Researcher: The target is the arginine repressor from a Planctomycetota bacterium: MSGRVRRQQVIAEILSRRPVASQEDLRACLHDRGIGVTQATLSRDLREIGALKTMRGYQLPSENGAGALGGTNGTPKPSPLSRALAGFVTSVEPAGNIIVLHTGPGHAQLVALEIDRAGMSGVVGCLAGDDTVFLAVTAIPRAREITREMRRMAELIDPSGAPR

The starting minibinder is: PSAAEEVVRRLEEELGIRVELLSVRRFRRYADLTYRAEEDGVPVELRLELRKANPGMSWERFIRKMEKPMEAIVGFIAYLIRRKFRRARR

Predicted structure:
Amino acid sequence: MSGRVRRQQVIAEILSRRPVASQEDLRACLHDRGIGVTQATLSRDLREIGALKTMRGYQLPSENGAGALGGTNGTPKPSPLSRALAGFVTSVEPAGNIIVLHTGPGHAQLVALEIDRAGMSGVVGCLAGDDTVFLAVTAIPRAREITREMRRMAELIDPSGAPR
Amino acid sequence: PSAAEEVVRRLEEELGIRVELLSVRRFRRYADLTYRAEEDGVPVELRLELRKANPGMSWERFIRKMEKPMEAIVGFIAYLIRRKFRRARR
């Protein structure tokens, strides 16, 4: 993976967690990860990945195209995983330290990709067929926690719509 | 390949039929697996994508970690193969 591609992926990961107030702060975050950049290089990287300067700092736009409008304090924006779970997952079922997700036909691999990208702690790996994902987790309590969170993201367990 | 042979052996015991692992194509983050089975002259193929959570981990170390849930993995693959047969007989 080229240094530019790797650097831009790290920038995107940092910005996916929270807005960063300034380019100087972002350079410091990169430096803490062993990545040195000039301000000019960072400015070009931000432009290339589509980052926006807002009142709250630099952030990535939402996939729905309107997410930048809703930058309310403390409200998380939908992640790619959250969107994939809500869009394609029909059930999430735990079995000890294993989690089985059912999707519509042809969507299991996309869902597995987004689980991989999310980097959830305690996940060892997964198997994806056509419409089913098998998720291997290191411990049963963690698997229960992940199941609950995935059901919430997939909008499967709370008809009230209350935040969790 | 001994982990792959062990999975096939367990699948054959579970299903009571012959099972072949036709191909394994490995990439940095994932692998494509293709299984073939046949029952009563009806063949089925099952394609799976196996992803490791730590892409820097070697495939050998990752497979060793996946041995802990081996029984569950075999059960999952067997279930998918059985479902392929049910669909093929319709």

Modeller: All structures and binding outcomes here are computational estimates, and none has been measured.

Researcher: Should I expect R51→V + K65→I to leave binding intact, or change it?

Modeller: Change it, much for the worse: the prediction finds no reliable bound arrangement. The binder's R51, on strand 3, normally lies against target A112, L113 and C126 and forms a salt bridge with D116, while its K65, on helix 2, meets target V124. Valine lacks arginine's reach and charge, a plausible cause, though either replacement could be responsible.

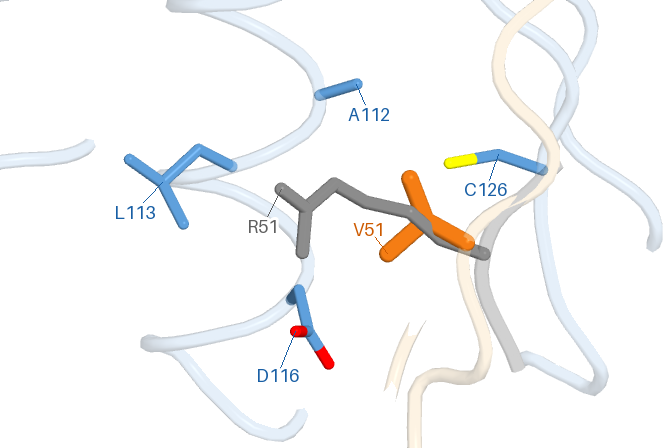
R51→V is laid onto the earlier pose beside target A112, L113, D116 and C126, with the old side chain gray, the new orange and the target blue. Only one of the repeated predictions is pictured each time, with dashes for its possible hydrogen bonds; the text follows the consensus of the predictions, so the two can differ.

Researcher: Does L48→A make it bind better?

Modeller: No, it's predicted to bind worse. This strand 3 leucine only grazes target L127, A128 and G129, but with alanine the binder moves and its I73 loses target L127 and F134. Leucine's bulk may help position the binder.

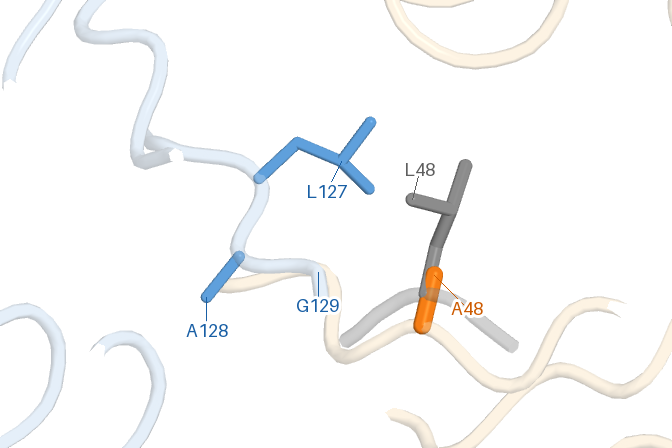
L48→A is shown with target L127, A128 and G129.

Researcher: What does F27→Y + A72→G do to affinity?

Modeller: Raises it, in the prediction, so this becomes the working design. Binder loop position 27 has no lasting target contact either way. On helix 2, glycine gives up alanine's contacts with target I98 and F134, while binder I73 reaches target I98 and binder L48 settles against target L127. Some contacts with L127 are lost too, and neither replacement can be credited alone.

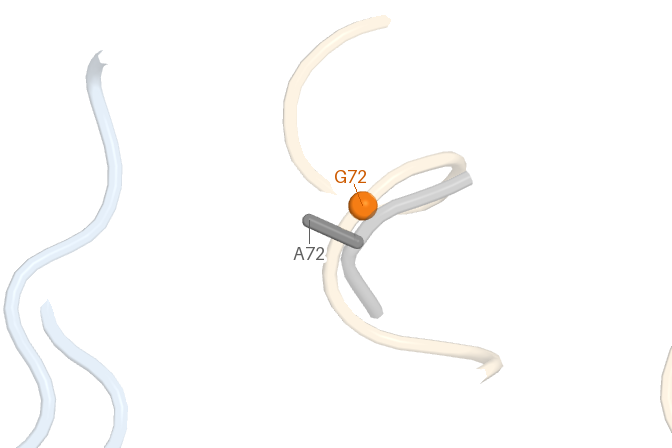
A72→G is shown with the old binder laid onto the new pose and no target residue close enough to draw.

Researcher: Assume A53→L is introduced. Is binding predicted to drop?

Modeller: No, it should stay about level, so alanine remains. In this binder loop, leucine keeps the contacts with target V123 and V124, including the backbone hydrogen bond to V124, and adds D116 and G125. There seems to be room for bulk, but little reward.

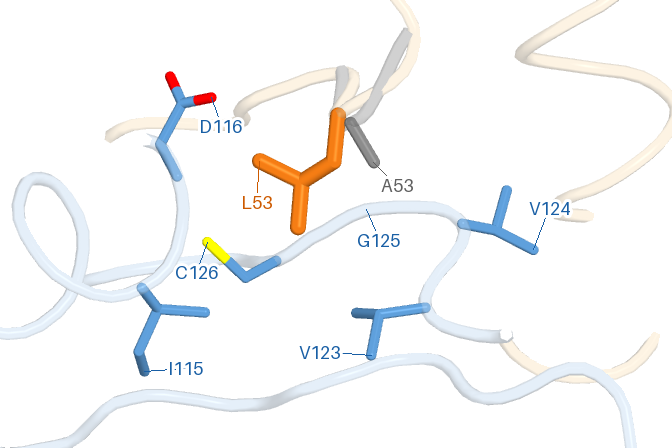
A53→L is shown with target D116, V123, V124 and G125.

Researcher: Should I expect Y30→W + L48→Q + L80→V to change binding?

Modeller: Yes, it's predicted to be far worse, with no convincing complex. Binder Y30, on strand 2, has no stable target contact, but its L48 meets target L127 and its L80, on helix 2, meets target F134. Making one polar and shortening the other may undermine that hydrophobic seam.

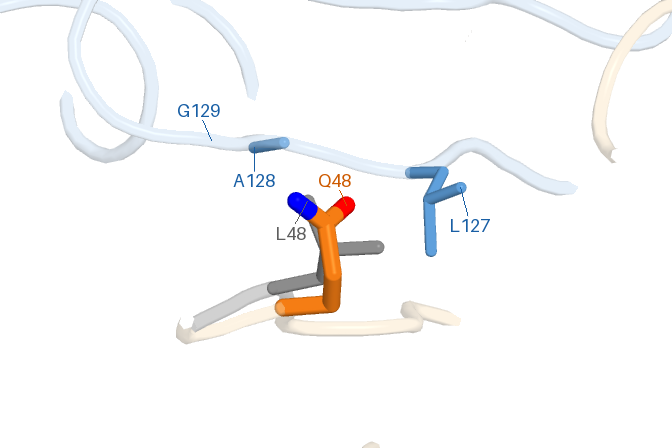
L48→Q is laid onto the earlier pose beside target L127, A128 and G129.

Researcher: Does R51→H + P55→R improve binding?

Modeller: No, predicted binding falls sharply. Histidine keeps the backbone hydrogen bond to target C126 but loses the salt bridge to D116, which the binder's new loop residue R55 takes over. The binder moves, its M66 leaves target V124 and A136, and its R29 nears the like-charged target R117. Salt bridges evidently need not be interchangeable.

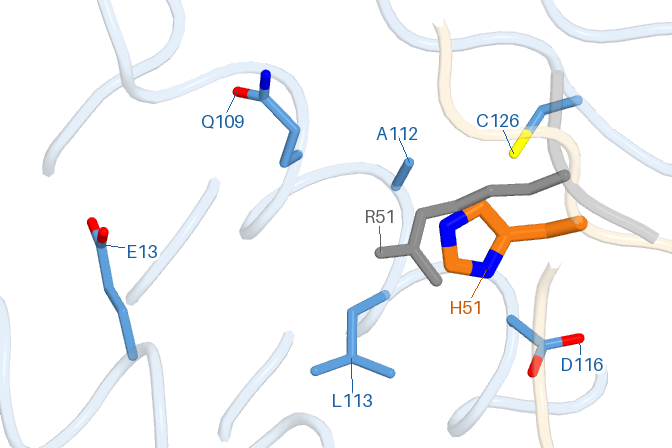
R51→H is shown with target A112, L113, D116 and C126.

Researcher: What does A4→E do to affinity?

Modeller: Lowers it, as modelled. Neither residue at this helix 1 position keeps contact with the target. The binder resettles, and its M66 loses target V124, but local contacts don't explain why.

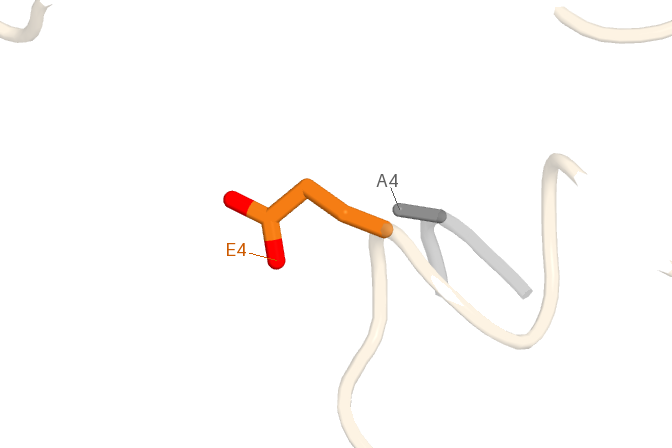
A4→E is shown with no target residue close enough to draw.

Researcher: With R47→P, is binding predicted to drop?

Modeller: Yes. Both residues merely brush target A128 and G129, but the binder shifts and its I73 leaves target I98 and F134. Proline restricts the backbone, which may disturb strand 3.

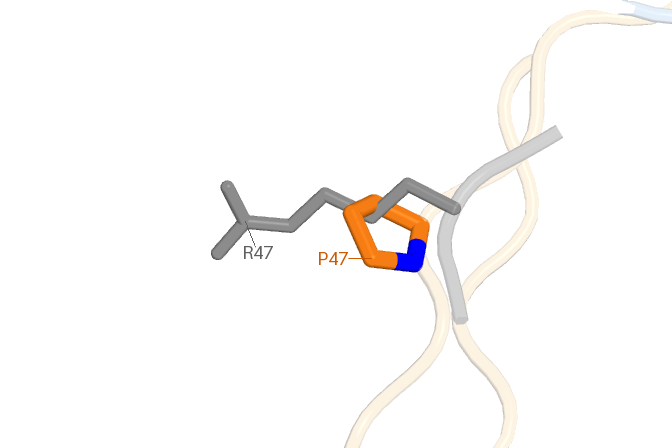
R47→P is shown with the old binder laid onto the new pose and no target residue close enough to draw.

Researcher: Should I expect R47→P + P69→F + R90→Q to leave binding intact?

Modeller: Expect a change for the better; all three enter the working design. On helix 2, proline 69 touched target A136, whereas phenylalanine reaches V124 and T138. Binder M66 also gains target G125 and C126. The binder's P47 makes only glancing contact, and its terminal Q90 nothing lasting. Since R47→P alone hurt, the aromatic ring is a plausible source of the gain, though it isn't isolated.

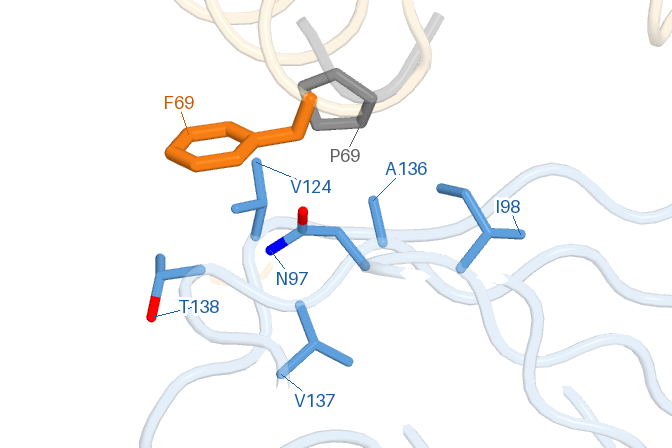
P69→F is shown with target I98, V124, A136 and T138.

Researcher: Does L46→M + M70→A + L80→F bind better?

Modeller: No, far worse in the prediction. Shortening binder M70, on helix 2, removes its contacts with target I98 and F134. Binder position 80 trades target F134 for G129, and position 46, on strand 3, loses its faint contacts. Uncovering hydrophobic F134 may be the main cost.

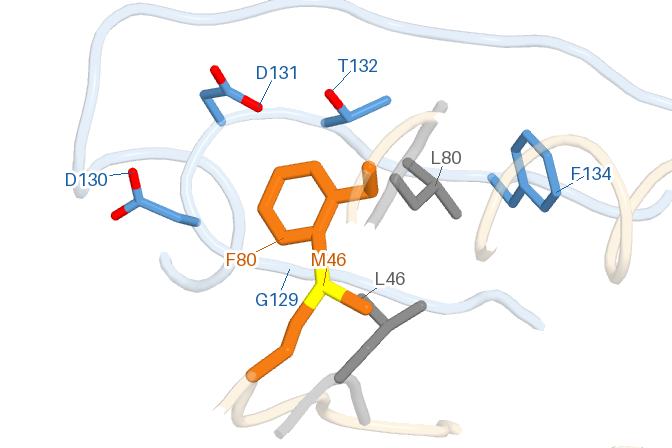
L80→F and L46→M are shown with target G129, D130, T132 and F134.

Researcher: What does P47→A + L48→Q + L80→F do to affinity?

Modeller: It's predicted to fall. Binder A47 still skims the target, and Q48 still meets target L127, though a polar amide should suit that leucine less. Binder F80 keeps target T132 but again misses F134, suggesting that a larger side chain needn't fit better.

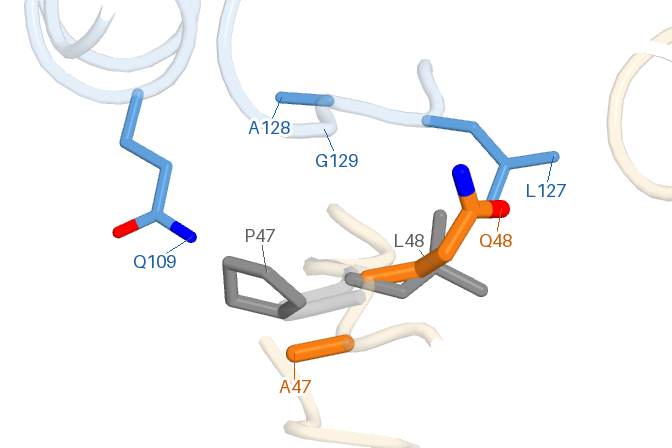
L48→Q and P47→A are shown with target Q109, L127, A128 and G129.

Researcher: Assume M66→Y + L80→G. Is binding predicted to drop?

Modeller: Yes, steeply. On helix 2, methionine spans target V124, G125, C126 and A136, while tyrosine keeps only A136. Glycine abandons target T132 and F134 and tends to destabilize helices. Either could contribute.

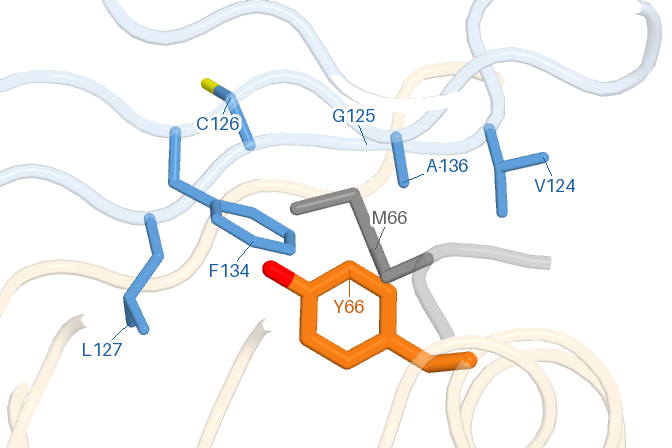
M66→Y is shown with the old binder laid onto the new pose, beside target V124, G125, C126 and A136.

Researcher: Should I expect L46→R + R87→Y to change binding?

Modeller: Yes, greatly for the worse, by prediction. Binder R87, late in helix 2, touches target P105 and forms a salt bridge with D130; tyrosine does neither. The new arginine at 46 makes no lasting contact, so it apparently cannot supply the missing charge pair.

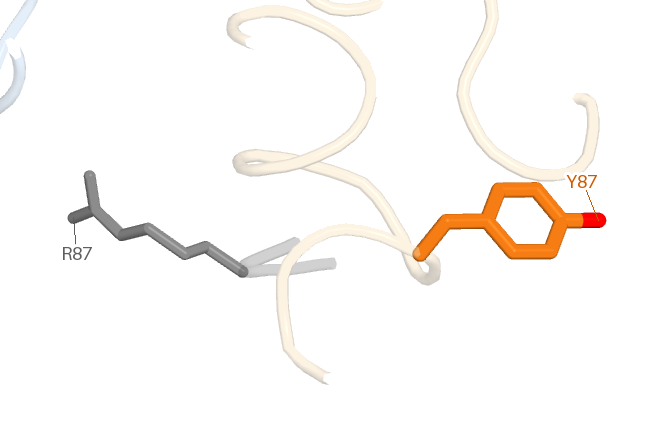
R87→Y is shown with the old binder laid onto the new pose and no target residue close enough to draw.

Researcher: Does A4→E improve the current working design?

Modeller: Yes, predicted binding goes up, and it's kept. Position 4 still has no stable target contact, but binder F69 trades target T138 for I98, A136 and V137. Similar ring contacts appeared with P47→A + L48→Q + L80→F, which fared worse, so they don't settle the cause. A4→E hurt earlier, so its effect seems to depend on the surrounding design.

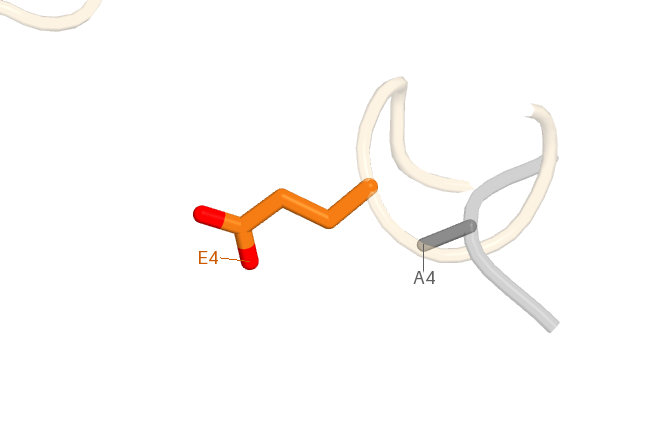
A4→E is shown with no target residue near enough to draw.

Researcher: What does F62→Y + M66→F do to affinity?

Modeller: Lowers it greatly, as computed. On helix 2, binder Y62 keeps target V124 but loses G125, and F66 loses methionine's contacts with V124 and A136. Both aromatics tried at 66 lose contacts, suggesting a flexible chain fits better, though neither was tried alone.

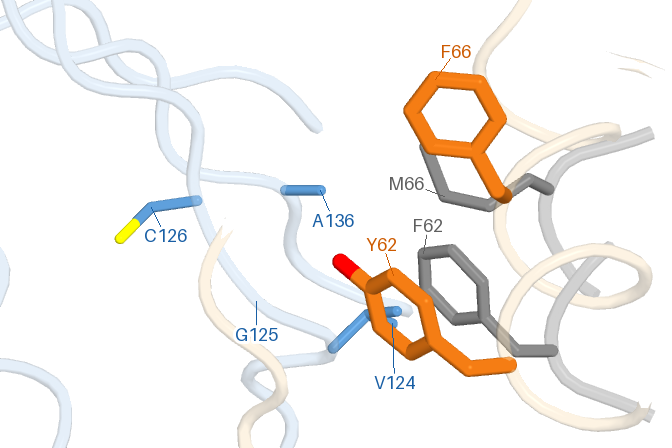
M66→F and F62→Y are shown with target V124, G125, C126 and A136.

Researcher: Assume F69→D. Is binding predicted to drop?

Modeller: Yes, severely. The binder's ring covers target I98, V124, A136 and V137, and aspartate holds none of them. A short, charged side chain is probably a poor partner for this hydrophobic patch.

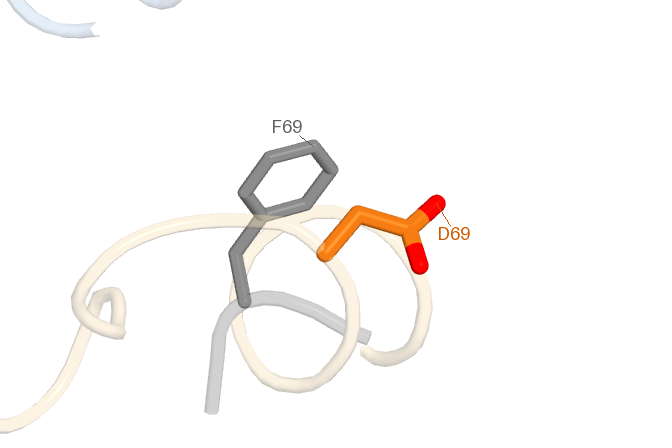
F69→D is shown with the old binder laid onto the new pose and no target residue close enough to draw.

Researcher: Which design comes out best?

Modeller: The one carrying A4→E + F27→Y + R47→P + P69→F + A72→G + R90→Q. It's predicted to bind far better than the start, with a confidently modelled interface: PSAEEEVVRRLEEELGIRVELLSVRRYRRYADLTYRAEEDGVPVELPLELRKANPGMSWERFIRKMEKFMEGIVGFIAYLIRRKFRRARQ

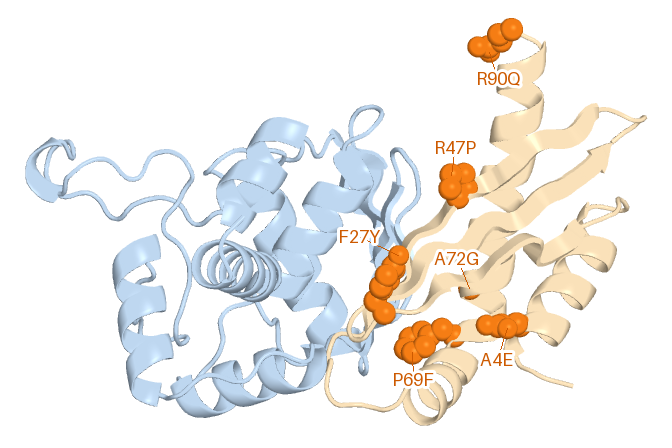
The final complex shows the target in pale blue and the binder in pale orange, with side chains that differ from the start as orange spheres.

Researcher: What does this target want from a binder?

Modeller: The predictions favor backbone hydrogen bonds from binder E49, R51 and A53 to target A128, C126 and V124, backed by hydrophobic cover. Binder L48 and L50 meet target L127; F62, flexible M66 and aromatic F69 gather around target V124 and A136; and I73 and F76 cover target L127 and F134. Arginines suit the acidic edges: binder R51 for target D116, and binder R83 and R87 for target D131.

They argue clearly against aspartate at binder position 69 and alanine at 48. On the weaker evidence of combined replacements, they also discourage aromatics at 66, glutamine at 48, and replacing R51, L80 or R87.